# Reading a nanobody interface with a DUF5678 protein

The starting design is a 119-residue nanobody that lays its CDR3 loop along a strand of its target, a DUF5678 domain-containing protein from Oscillatoriales, while CDR2 rests against a helix.

Target sequence: MINTSETHFNPRLGKVFPGREPNPEEIEKVEAEMQALMKRCDEIFEAAKPKLIDDYYDWYMVIEPESGDYFIDKDDKVAIQKAREKHQDTWCAVYGINETGACCRV

Starting nanobody: EVQLVESGGGVVQPGGSLRLSCAASGSSVSENIMAWYRQAPGKQRELVALILRTGGTQSADSVKGRFTISRVNAKDTVYLQMNSLRPEDTALYYCYMLRATGGLFRRYWGQGTLVTVSS

A model of the two together, with the target as the first chain:
């Protein structure tokens, strides 16, 4: 049984669990939630990419999927900080502004 | 910094086998979702197999029964055992890590290792 009072994703599966191995049903649910959030972030990234890639190549883009907000900076720590100033307790995805979204340097 | 280094690619005849390796540094393979993707000429990059942090695995239908993903945590290494190789398996194979810590998702890719299946 998953405790609904827990915060966001488990670093292992995207939810915080109280010190135990998750069962198969918990894994499936967390995987589906993670996949949905990443899909949403991918959609936001792909929509924004044509507008940004020529001027900000290999800058970082931090996306908050629930709001659709994104934040960019040459420095990933700064982009993350911008995101956290507005979205303190939600999952965000970090992308490189390039053809694949890969973070080439971290 | 996270780095992923693939090795083990090469030229093999149809029906042959290869084992790919991905050595990870900067984050451990046991703490992250690891996967292999491939990209054939003119095609989009596609998922081949993944291994969850718990050790559970999934494979694409096109390789199910032929390819097996595994890991050895003590070596920080993920493997892809490829059996019964076909010409359509020819592609650049990439190691992939999805790291989810501190409320952030990050994706990391290796540079790729080329697998060519031809007679």
């Amino acid at each position: 049984m998953i405790n609904t009072s827990e915060t966001h994703f488990n670093p292992r599966l995207g939810k915080v669990f109280p010190g135990r191995e998750p069962n198969p049903e918990e894994i499936e649910k967390v995987e589906a939630e993670m996949q949905a959030l990443m899909k949403r972030c991918d959609e936001i990234f792909e929509a924004a990419k044509p507008k940004l890639i020529d001027d900000y190549y290999d800058w970082y883009m931090v996306i908050e999927p629930e709001s659709g907000d994104y934040f960019i900076d040459k420095d990933d720590k700064v982009a993350i900080q911008k995101a956290r100033e507005k979205h303190q307790d939600t999952w965000c995805a970090v992308y490189g502004i390039n053809e694949t979204g890969a973070c080439c340097r971290v | 910094e996270v780095q992923l280094v693939e090795s083990g690619g090469g030229v093999v005849q149809p029906g042959g086998s290869l084992r790919l390796s991905c050595a990870a540094s900067g984050s451990s393979v046991s703490e992250n979702i690891m996967a292999w993707y491939r990209q054939a000429p003119g095609k989009q990059r596609e998922l081949v197999a993944l291994i969850l942090r718990t050790g559970g695995t999934q494979s694409a239908d096109s390789v199910k029964g032929r390819f097996t993903i595994s890991r050895v945590n003590a070596k920080d290494t993920v493997y892809l055992q490829m059996n019964s190789l076909r010409p359509e398996d020819t592609a650049l194979y990439y190691c992939y890590m999805l790291r989810a810590t501190g409320g952030l998702f990050r994706r990391y890719w290796g540079q790729g290792t080329l697998v060519t299946v031809s007679s």

Numbering runs sequentially along each chain, with no antibody scheme. The CDR3 backbone hydrogen-bonds to target Cys92 and Val94, while its side chains meet a hydrophobic surface around target Met34, Met38 and Trp91 and form salt bridges with target Asp42 and Asp76. All structures and binding outcomes here are computed, not measured.

Each mutant is made from, and compared with, the best design so far, called the incumbent.

## 1. L104R

Binder Leu104, in CDR3, packs against target Ile80, Cys92 and Val94. Does L104R strengthen predicted binding?

No, predicted binding gets far weaker. The mutant cannot be placed reliably on the target, probably because a charged side chain suits this nonpolar patch poorly.

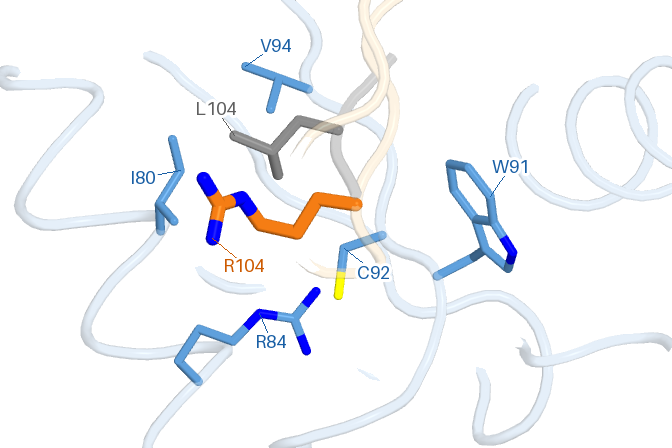
L104R, with the old side chain gray, the new one orange, and target residues including Ile80, Cys92 and Val94 blue. The close-ups each come from a single predicted structure, whose polar contacts are dashed; the text counts only contacts that most of the models share.

## 2. R53K+G103Y+F105E

Binder Arg53 has no steady partner, the Gly103 backbone bonds to target Arg84 and Cys92, and binder Phe105 lies against target Met34, Leu37, Met38, Trp91 and Ala93. True or false: R53K+G103Y+F105E is expected to favor binding?

False; it is expected to disfavor binding strongly, and no dependable pose emerges. Burying glutamate among hydrophobic residues is a plausible cause, though the three edits cannot be separated.

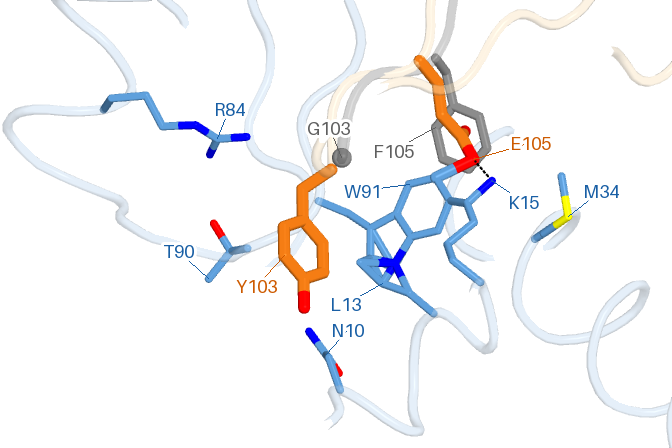
F105E and G103Y near target Met34, Arg84, Thr90 and Trp91.

## 3. G102W+G103I

Binder Gly102 and Gly103 both bond to target Arg84 through their backbones, and Gly103 also pairs with target Cys92. Were the binder to carry G102W+G103I, how would it fare?

Likely far worse than the incumbent, with its placement uncertain. The loop may need glycine's flexibility at 102, or may struggle with branched isoleucine at 103.

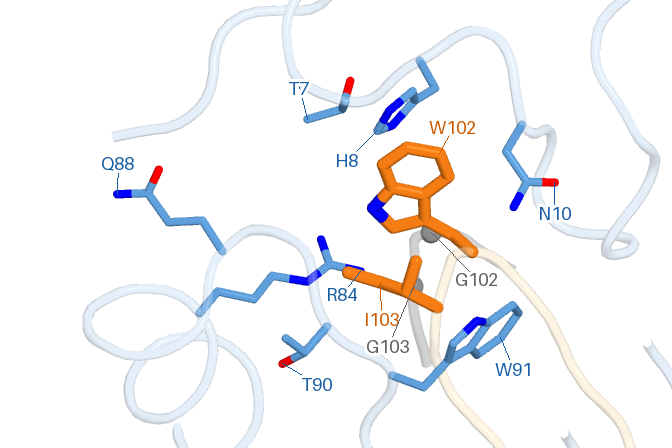
G102W and G103I near target Asn10, Arg84, Thr90 and Trp91.

## 4. R53Q+L104Y

Binder Arg53 still lacks a steady contact, while Leu104 covers target Ile80, Cys92 and Val94. Does R53Q+L104Y strengthen modelled binding?

No, modelled binding gets weaker. Without a trustworthy pose, the reason is a guess: tyrosine may be too large or polar for leucine's place, though R53Q could contribute.

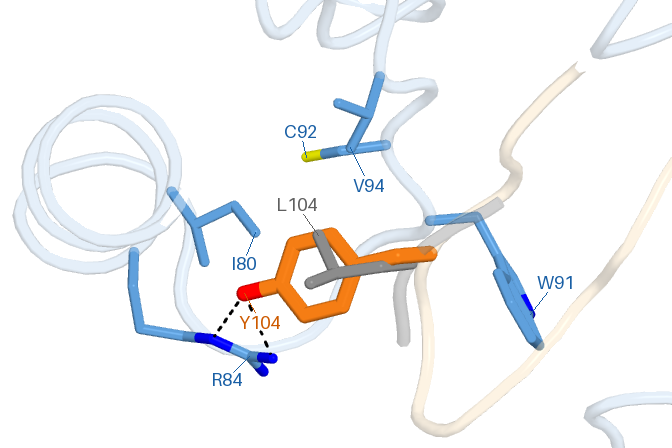
L104Y beside target Ile80, Cys92 and Val94.

## 5. F105L

Binder Phe105 sits among target Met34, Leu37, Met38, Trp91 and Ala93, its backbone paired with target Cys92 and Val94. True or false: F105L is predicted to favor binding?

True, by a large margin, and this mutant becomes the incumbent. Leucine keeps the backbone bonds and, in this model, all the packing except with target Leu37. It gains no partners, so the likely advantage is fit: a smaller hydrophobic side chain may settle more easily between helix and strand.

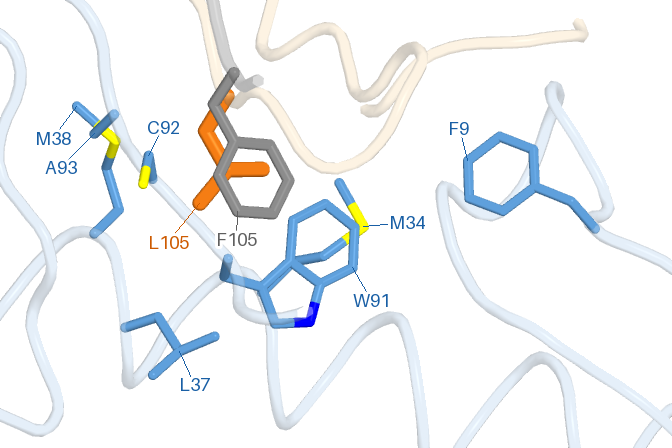
F105L among target Met34, Leu37, Met38, Trp91 and Ala93.

## 6. L52P+R53K

In the incumbent's CDR2, Leu52 touches target Glu31. Binder Arg53 now forms a salt bridge with that glutamate and bonds to the backbone of target Arg12. How would a binder carrying L52P+R53K fare?

Likely on par with the incumbent, which stays. Proline only grazes target Glu31. Lysine keeps the packing and backbone bond there but loses the salt bridge and the Arg12 bond, suggesting that these are dispensable in this setting.

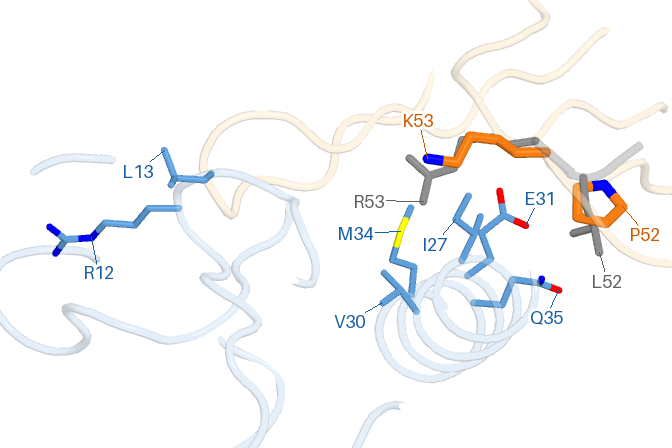
L52P and R53K near target Arg12, Ile27 and Glu31.

## 7. T54S+G103L+R107E

Binder Thr54 rests on target Ile27, and binder Gly103 makes only backbone bonds. Binder Arg107 touches target Met38 and pairs with target Asp42. Does T54S+G103L+R107E strengthen predicted binding?

No, predicted binding gets weaker. Leucine adds packing on target Gly14, Asp89, Thr90 and Trp91, but serine makes only faint contact and glutamate puts a negative charge beside target Asp42. Repulsion and lost packing may outweigh any gain.

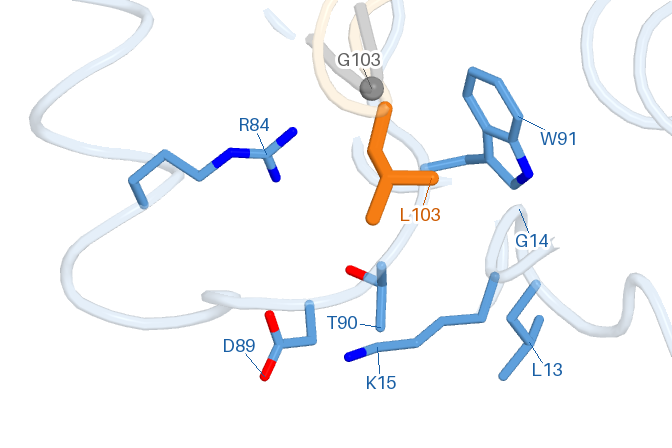
G103L beside target Gly14, Asp89, Thr90 and Trp91.

## 8. L50D

Binder Leu50, in CDR2, just brushes target Gln35. True or false: L50D is expected to favor binding?

False; predicted binding is essentially unaffected, and the edit is not kept. Aspartate forms a hydrogen bond to target Gln35, which may only repay the cost of drawing both groups away from water.

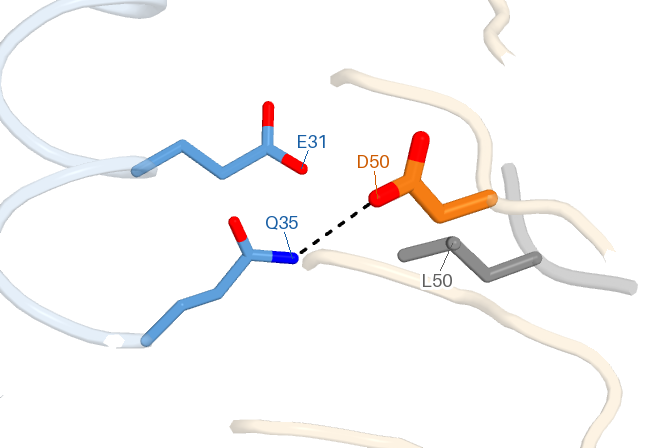
L50D near target Glu31 and Gln35.

## 9. T54S

Binder Thr54 packs against Ile27 on the target helix. Were the binder to carry T54S alone, how would it fare?

Likely worse than the incumbent. Serine bonds to target Glu28 but gives up the Ile27 contact. Threonine's methyl group seems to be worth more here than the new hydrogen bond.

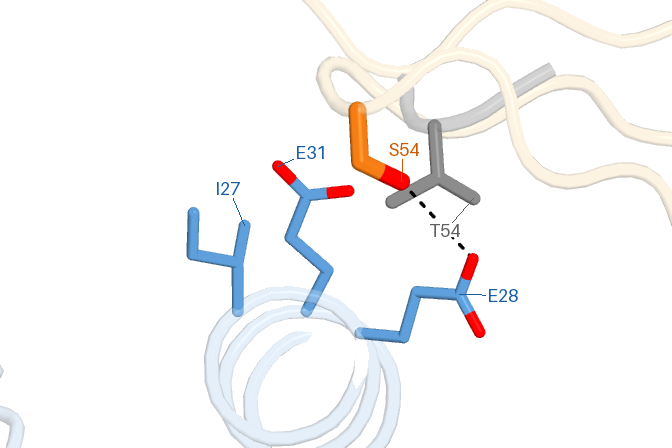
T54S beside target Ile27, Glu28 and Glu31.

## 10. G56S+G103W

Binder Gly56, in CDR2, has no steady contact, and Gly103 holds target Arg84 and Cys92 through its backbone. Does G56S+G103W strengthen computed binding?

Yes, computed binding strengthens, and both edits carry forward. Tryptophan keeps the backbone bonds and spreads over target Phe9, Gly14, Asp89, Thr90 and Trp91. Binder Ser56 and Thr54 both gain bonds to target Glu28. The newly covered surface, the polar contacts or both could account for the gain.

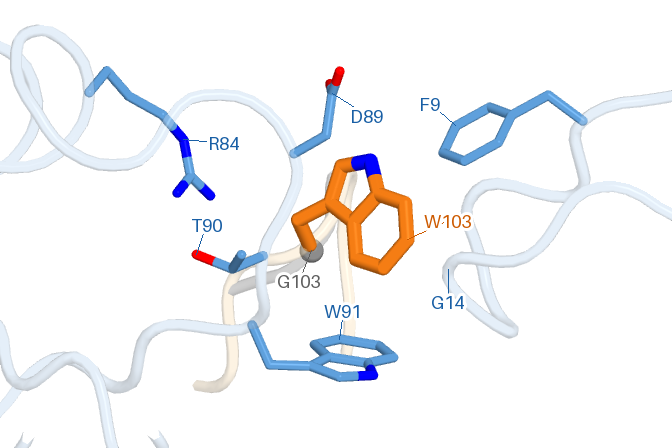
G103W among target Phe9, Gly14, Asp89, Thr90 and Trp91.

## 11. R107V

Binder Arg107 lies along target Met38 and forms a salt bridge with target Asp42. True or false: R107V is predicted to favor binding?

False; it is predicted to disfavor binding. Valine still touches target Met38 and adds a backbone bond to target Cys103, but this apparently does not make up for the lost charge pair.

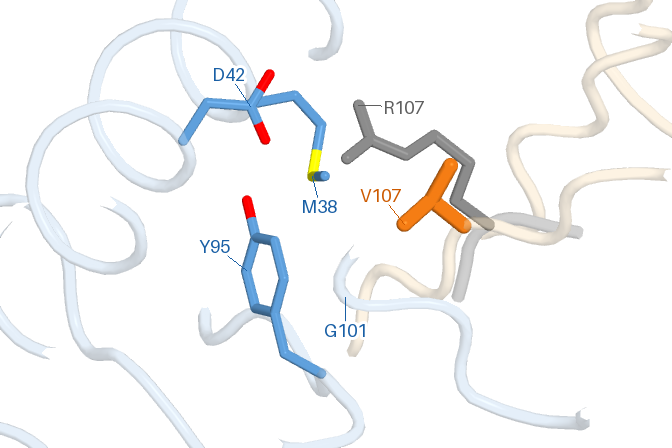
R107V near target Met38, Asp42 and Tyr95.

## 12. S56G+L105F

Binder Ser56 bonds to target Glu28, and binder Leu105 fills the pocket between helix and strand, now reaching target Leu37 too. How would the binder fare with S56G+L105F?

Likely far worse than the incumbent. Glycine loses the hydrogen bond. Phenylalanine meets the same partners as leucine, but binder Leu98 comes off target Met34. Crowding by the ring would agree with mutant 5, although S56G may share the blame.

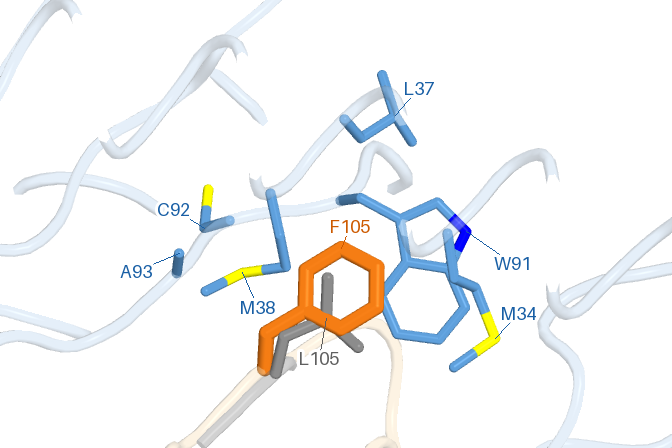
L105F among target Met34, Leu37, Met38 and Trp91.

## 13. L98D

Binder Leu98, in CDR3, rests on target Met34 and Met38. Does L98D strengthen predicted binding?

No, predicted binding gets far weaker. Aspartate retains only target Met38, and the nanobody shifts. Contacts appear with target Tyr95 and Thr100, while binder Ala100 leaves target Met34 and binder Trp103 leaves target Gly14. A charge against the methionines probably unsettles the interface.

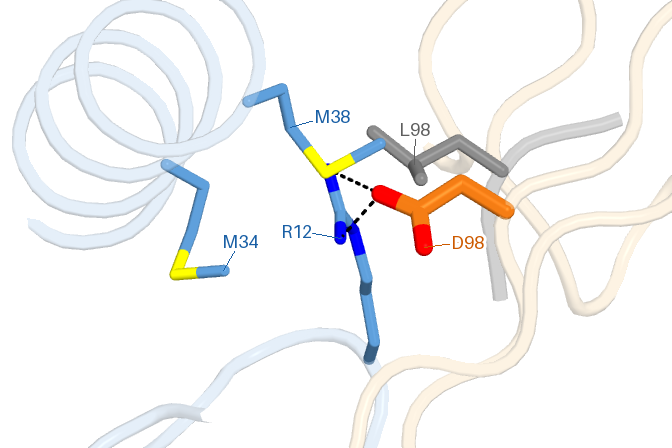
L98D near target Arg12, Met34 and Met38.

## 14. L50P+L52A+W103R

Binder Leu50 skims target Gln35, binder Leu52 contacts target Glu28 and Glu31, and binder Trp103 covers the patch around target Phe9 and Trp91. True or false: L50P+L52A+W103R is expected to favor binding?

True, and all three edits enter the incumbent. Arginine keeps most of tryptophan's packing and adds hydrogen bonds to the backbones of target Gly14 and Asp89. Pro50 and Ala52 make little or no contact, binder Ile33 and Leu98 gain packing on target Gln35, and binder Ser56 loses its bond to target Glu28. Arginine's long stem and polar tip plausibly suit this patch, but reshaping CDR2 may also help.

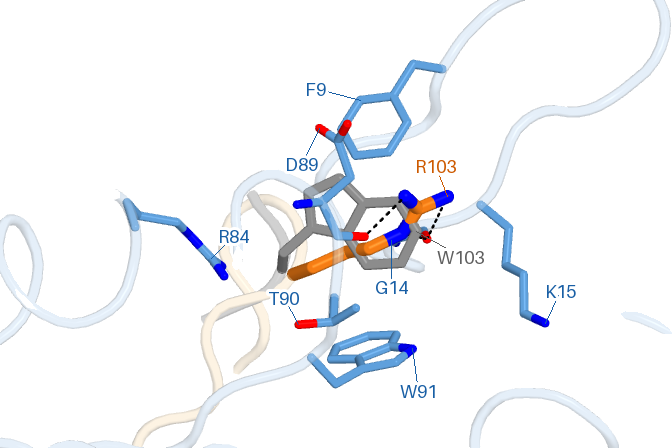
W103R among target Phe9, Gly14, Asp89, Thr90 and Trp91.

## 15. R53K+L105V

Binder Arg53 engages target Arg12 and Glu31, while binder Leu105 occupies the hydrophobic pocket. Were the binder to carry R53K+L105V, how would it fare?

Likely far worse than the incumbent. Lysine hardly reaches target Glu31, valine falls short of target Leu37, and packing on target Glu28 and Gln35 is lost elsewhere. Since R53K is tolerated in mutant 6, an underfilled pocket is the likelier cause, though the surrounding CDR2 differs here.

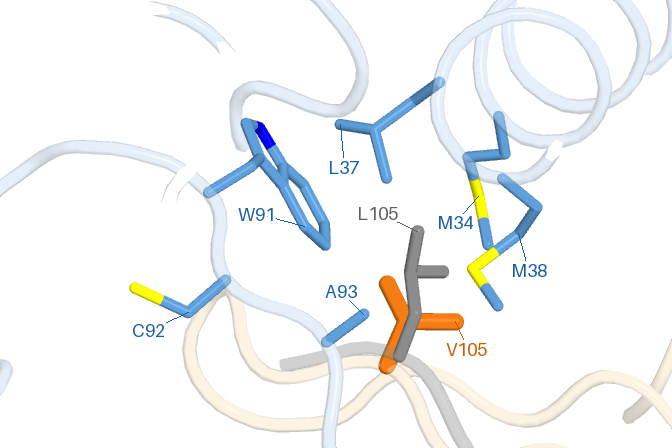
L105V among target Met34, Leu37, Met38 and Ala93.

## 16. L98K

Binder Leu98 now contacts target Met34, Gln35 and Met38. Does L98K strengthen modelled binding?

No, modelled binding gets far weaker. Lysine merely brushes target Met34, the pose moves, and binder Arg53 loses its hydrogen bonds to target Arg12 and Glu31. With both charges faring badly, this position appears to need a nonpolar side chain.

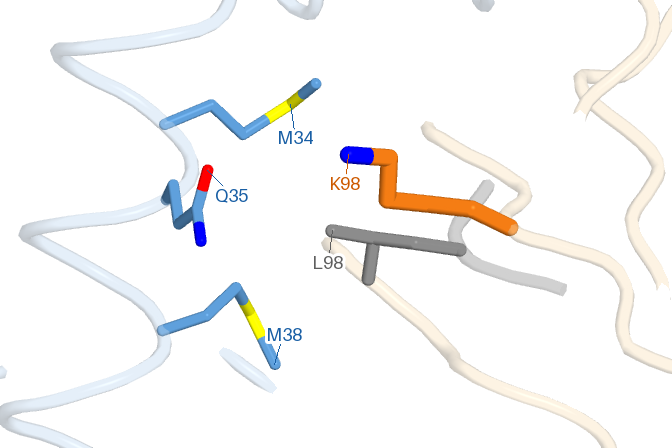
L98K beside target Met34, Gln35 and Met38.

## 17. A52L+L105Y

Binder Ala52 scarcely meets target Glu31, and binder Leu105 nestles among target Met34, Leu37, Met38, Trp91 and Ala93. True or false: A52L+L105Y is predicted to favor binding?

False; it is predicted to disfavor binding strongly. Leu52 makes only glancing contacts. Tyrosine keeps the pocket partners, but binder Leu98, Ala100 and Gly102 lose contacts with target Gln35, Met34 and Pro11, respectively. As with phenylalanine, the ring may push the neighboring loop away, though its effect is not isolated here.

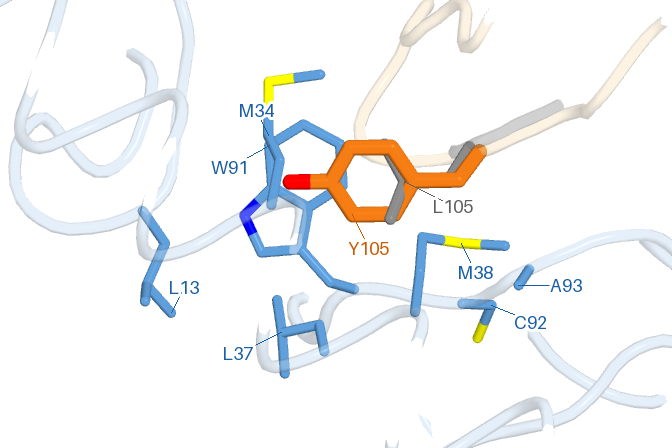
L105Y among target Leu13, Met34, Leu37, Met38 and Trp91.

## 18. I33Y

Binder Ile33, in CDR1, lies against target Glu31 and Gln35. How would a binder carrying I33Y fare?

Likely on par with the incumbent, so isoleucine stays. Tyrosine touches the same residues, while binder Leu98 loses contact with target Gln35. There seems to be room for a ring but little to gain from it.

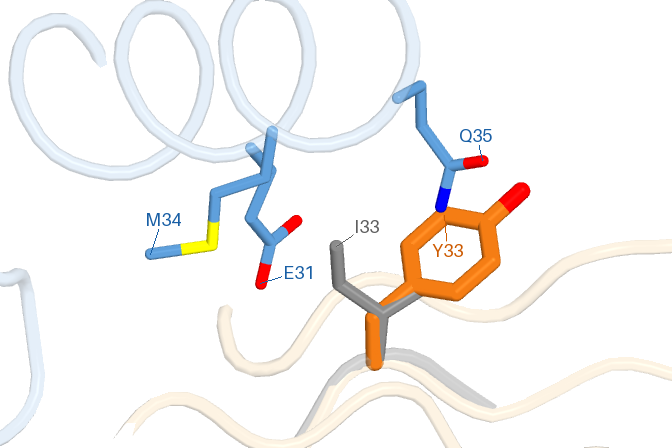
I33Y beside target Glu31, Met34 and Gln35.

## The resulting design and what the target wants

The best design overall is mutant 14, which carries L50P+L52A+G56S+G103R+F105L relative to the start and is predicted to bind far better.

Its sequence: EVQLVESGGGVVQPGGSLRLSCAASGSSVSENIMAWYRQAPGKQRELVAPIARTGSTQSADSVKGRFTISRVNAKDTVYLQMNSLRPEDTALYYCYMLRATGRLLRRYWGQGTLVTVSS

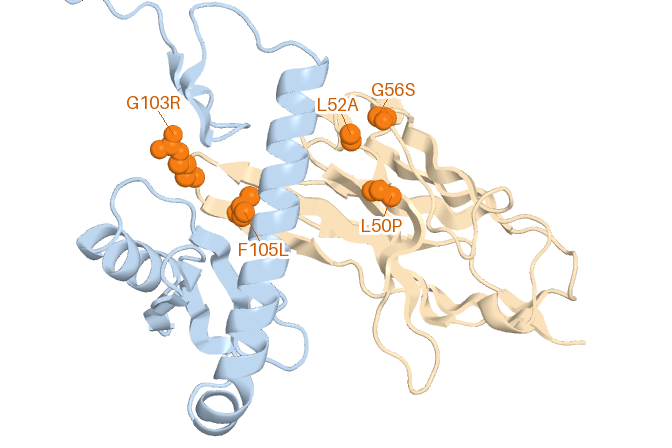
The whole final complex, with the target pale blue, the binder pale orange and side chains that differ from the start as orange spheres.

The predictions favor a CDR3 whose backbone pairs with target Cys92 and Val94, supported by leucines at binder positions 98, 104 and 105. Leu98 covers target Met34 and Met38, Leu104 covers target Ile80 and Val94, and Leu105 fits between helix and strand.

Around this core, the favored designs carry tryptophan or arginine at binder position 103, reaching toward target Phe9 and Gly14, though each arrives with other edits. Binder Arg107 is favored opposite target Asp42, and binder Thr54 against target Ile27. Binder Arg106 pairs with target Asp76 but is never varied. Binder positions 33, 50 and 52 appear more forgiving.

The predictions argue against charge at binder positions 98 and 104, removing the positive charge at 107, and trimming Thr54 to serine. At 105 they favor leucine over phenylalanine and, on the less direct evidence of combined edits, over tyrosine, valine and glutamate.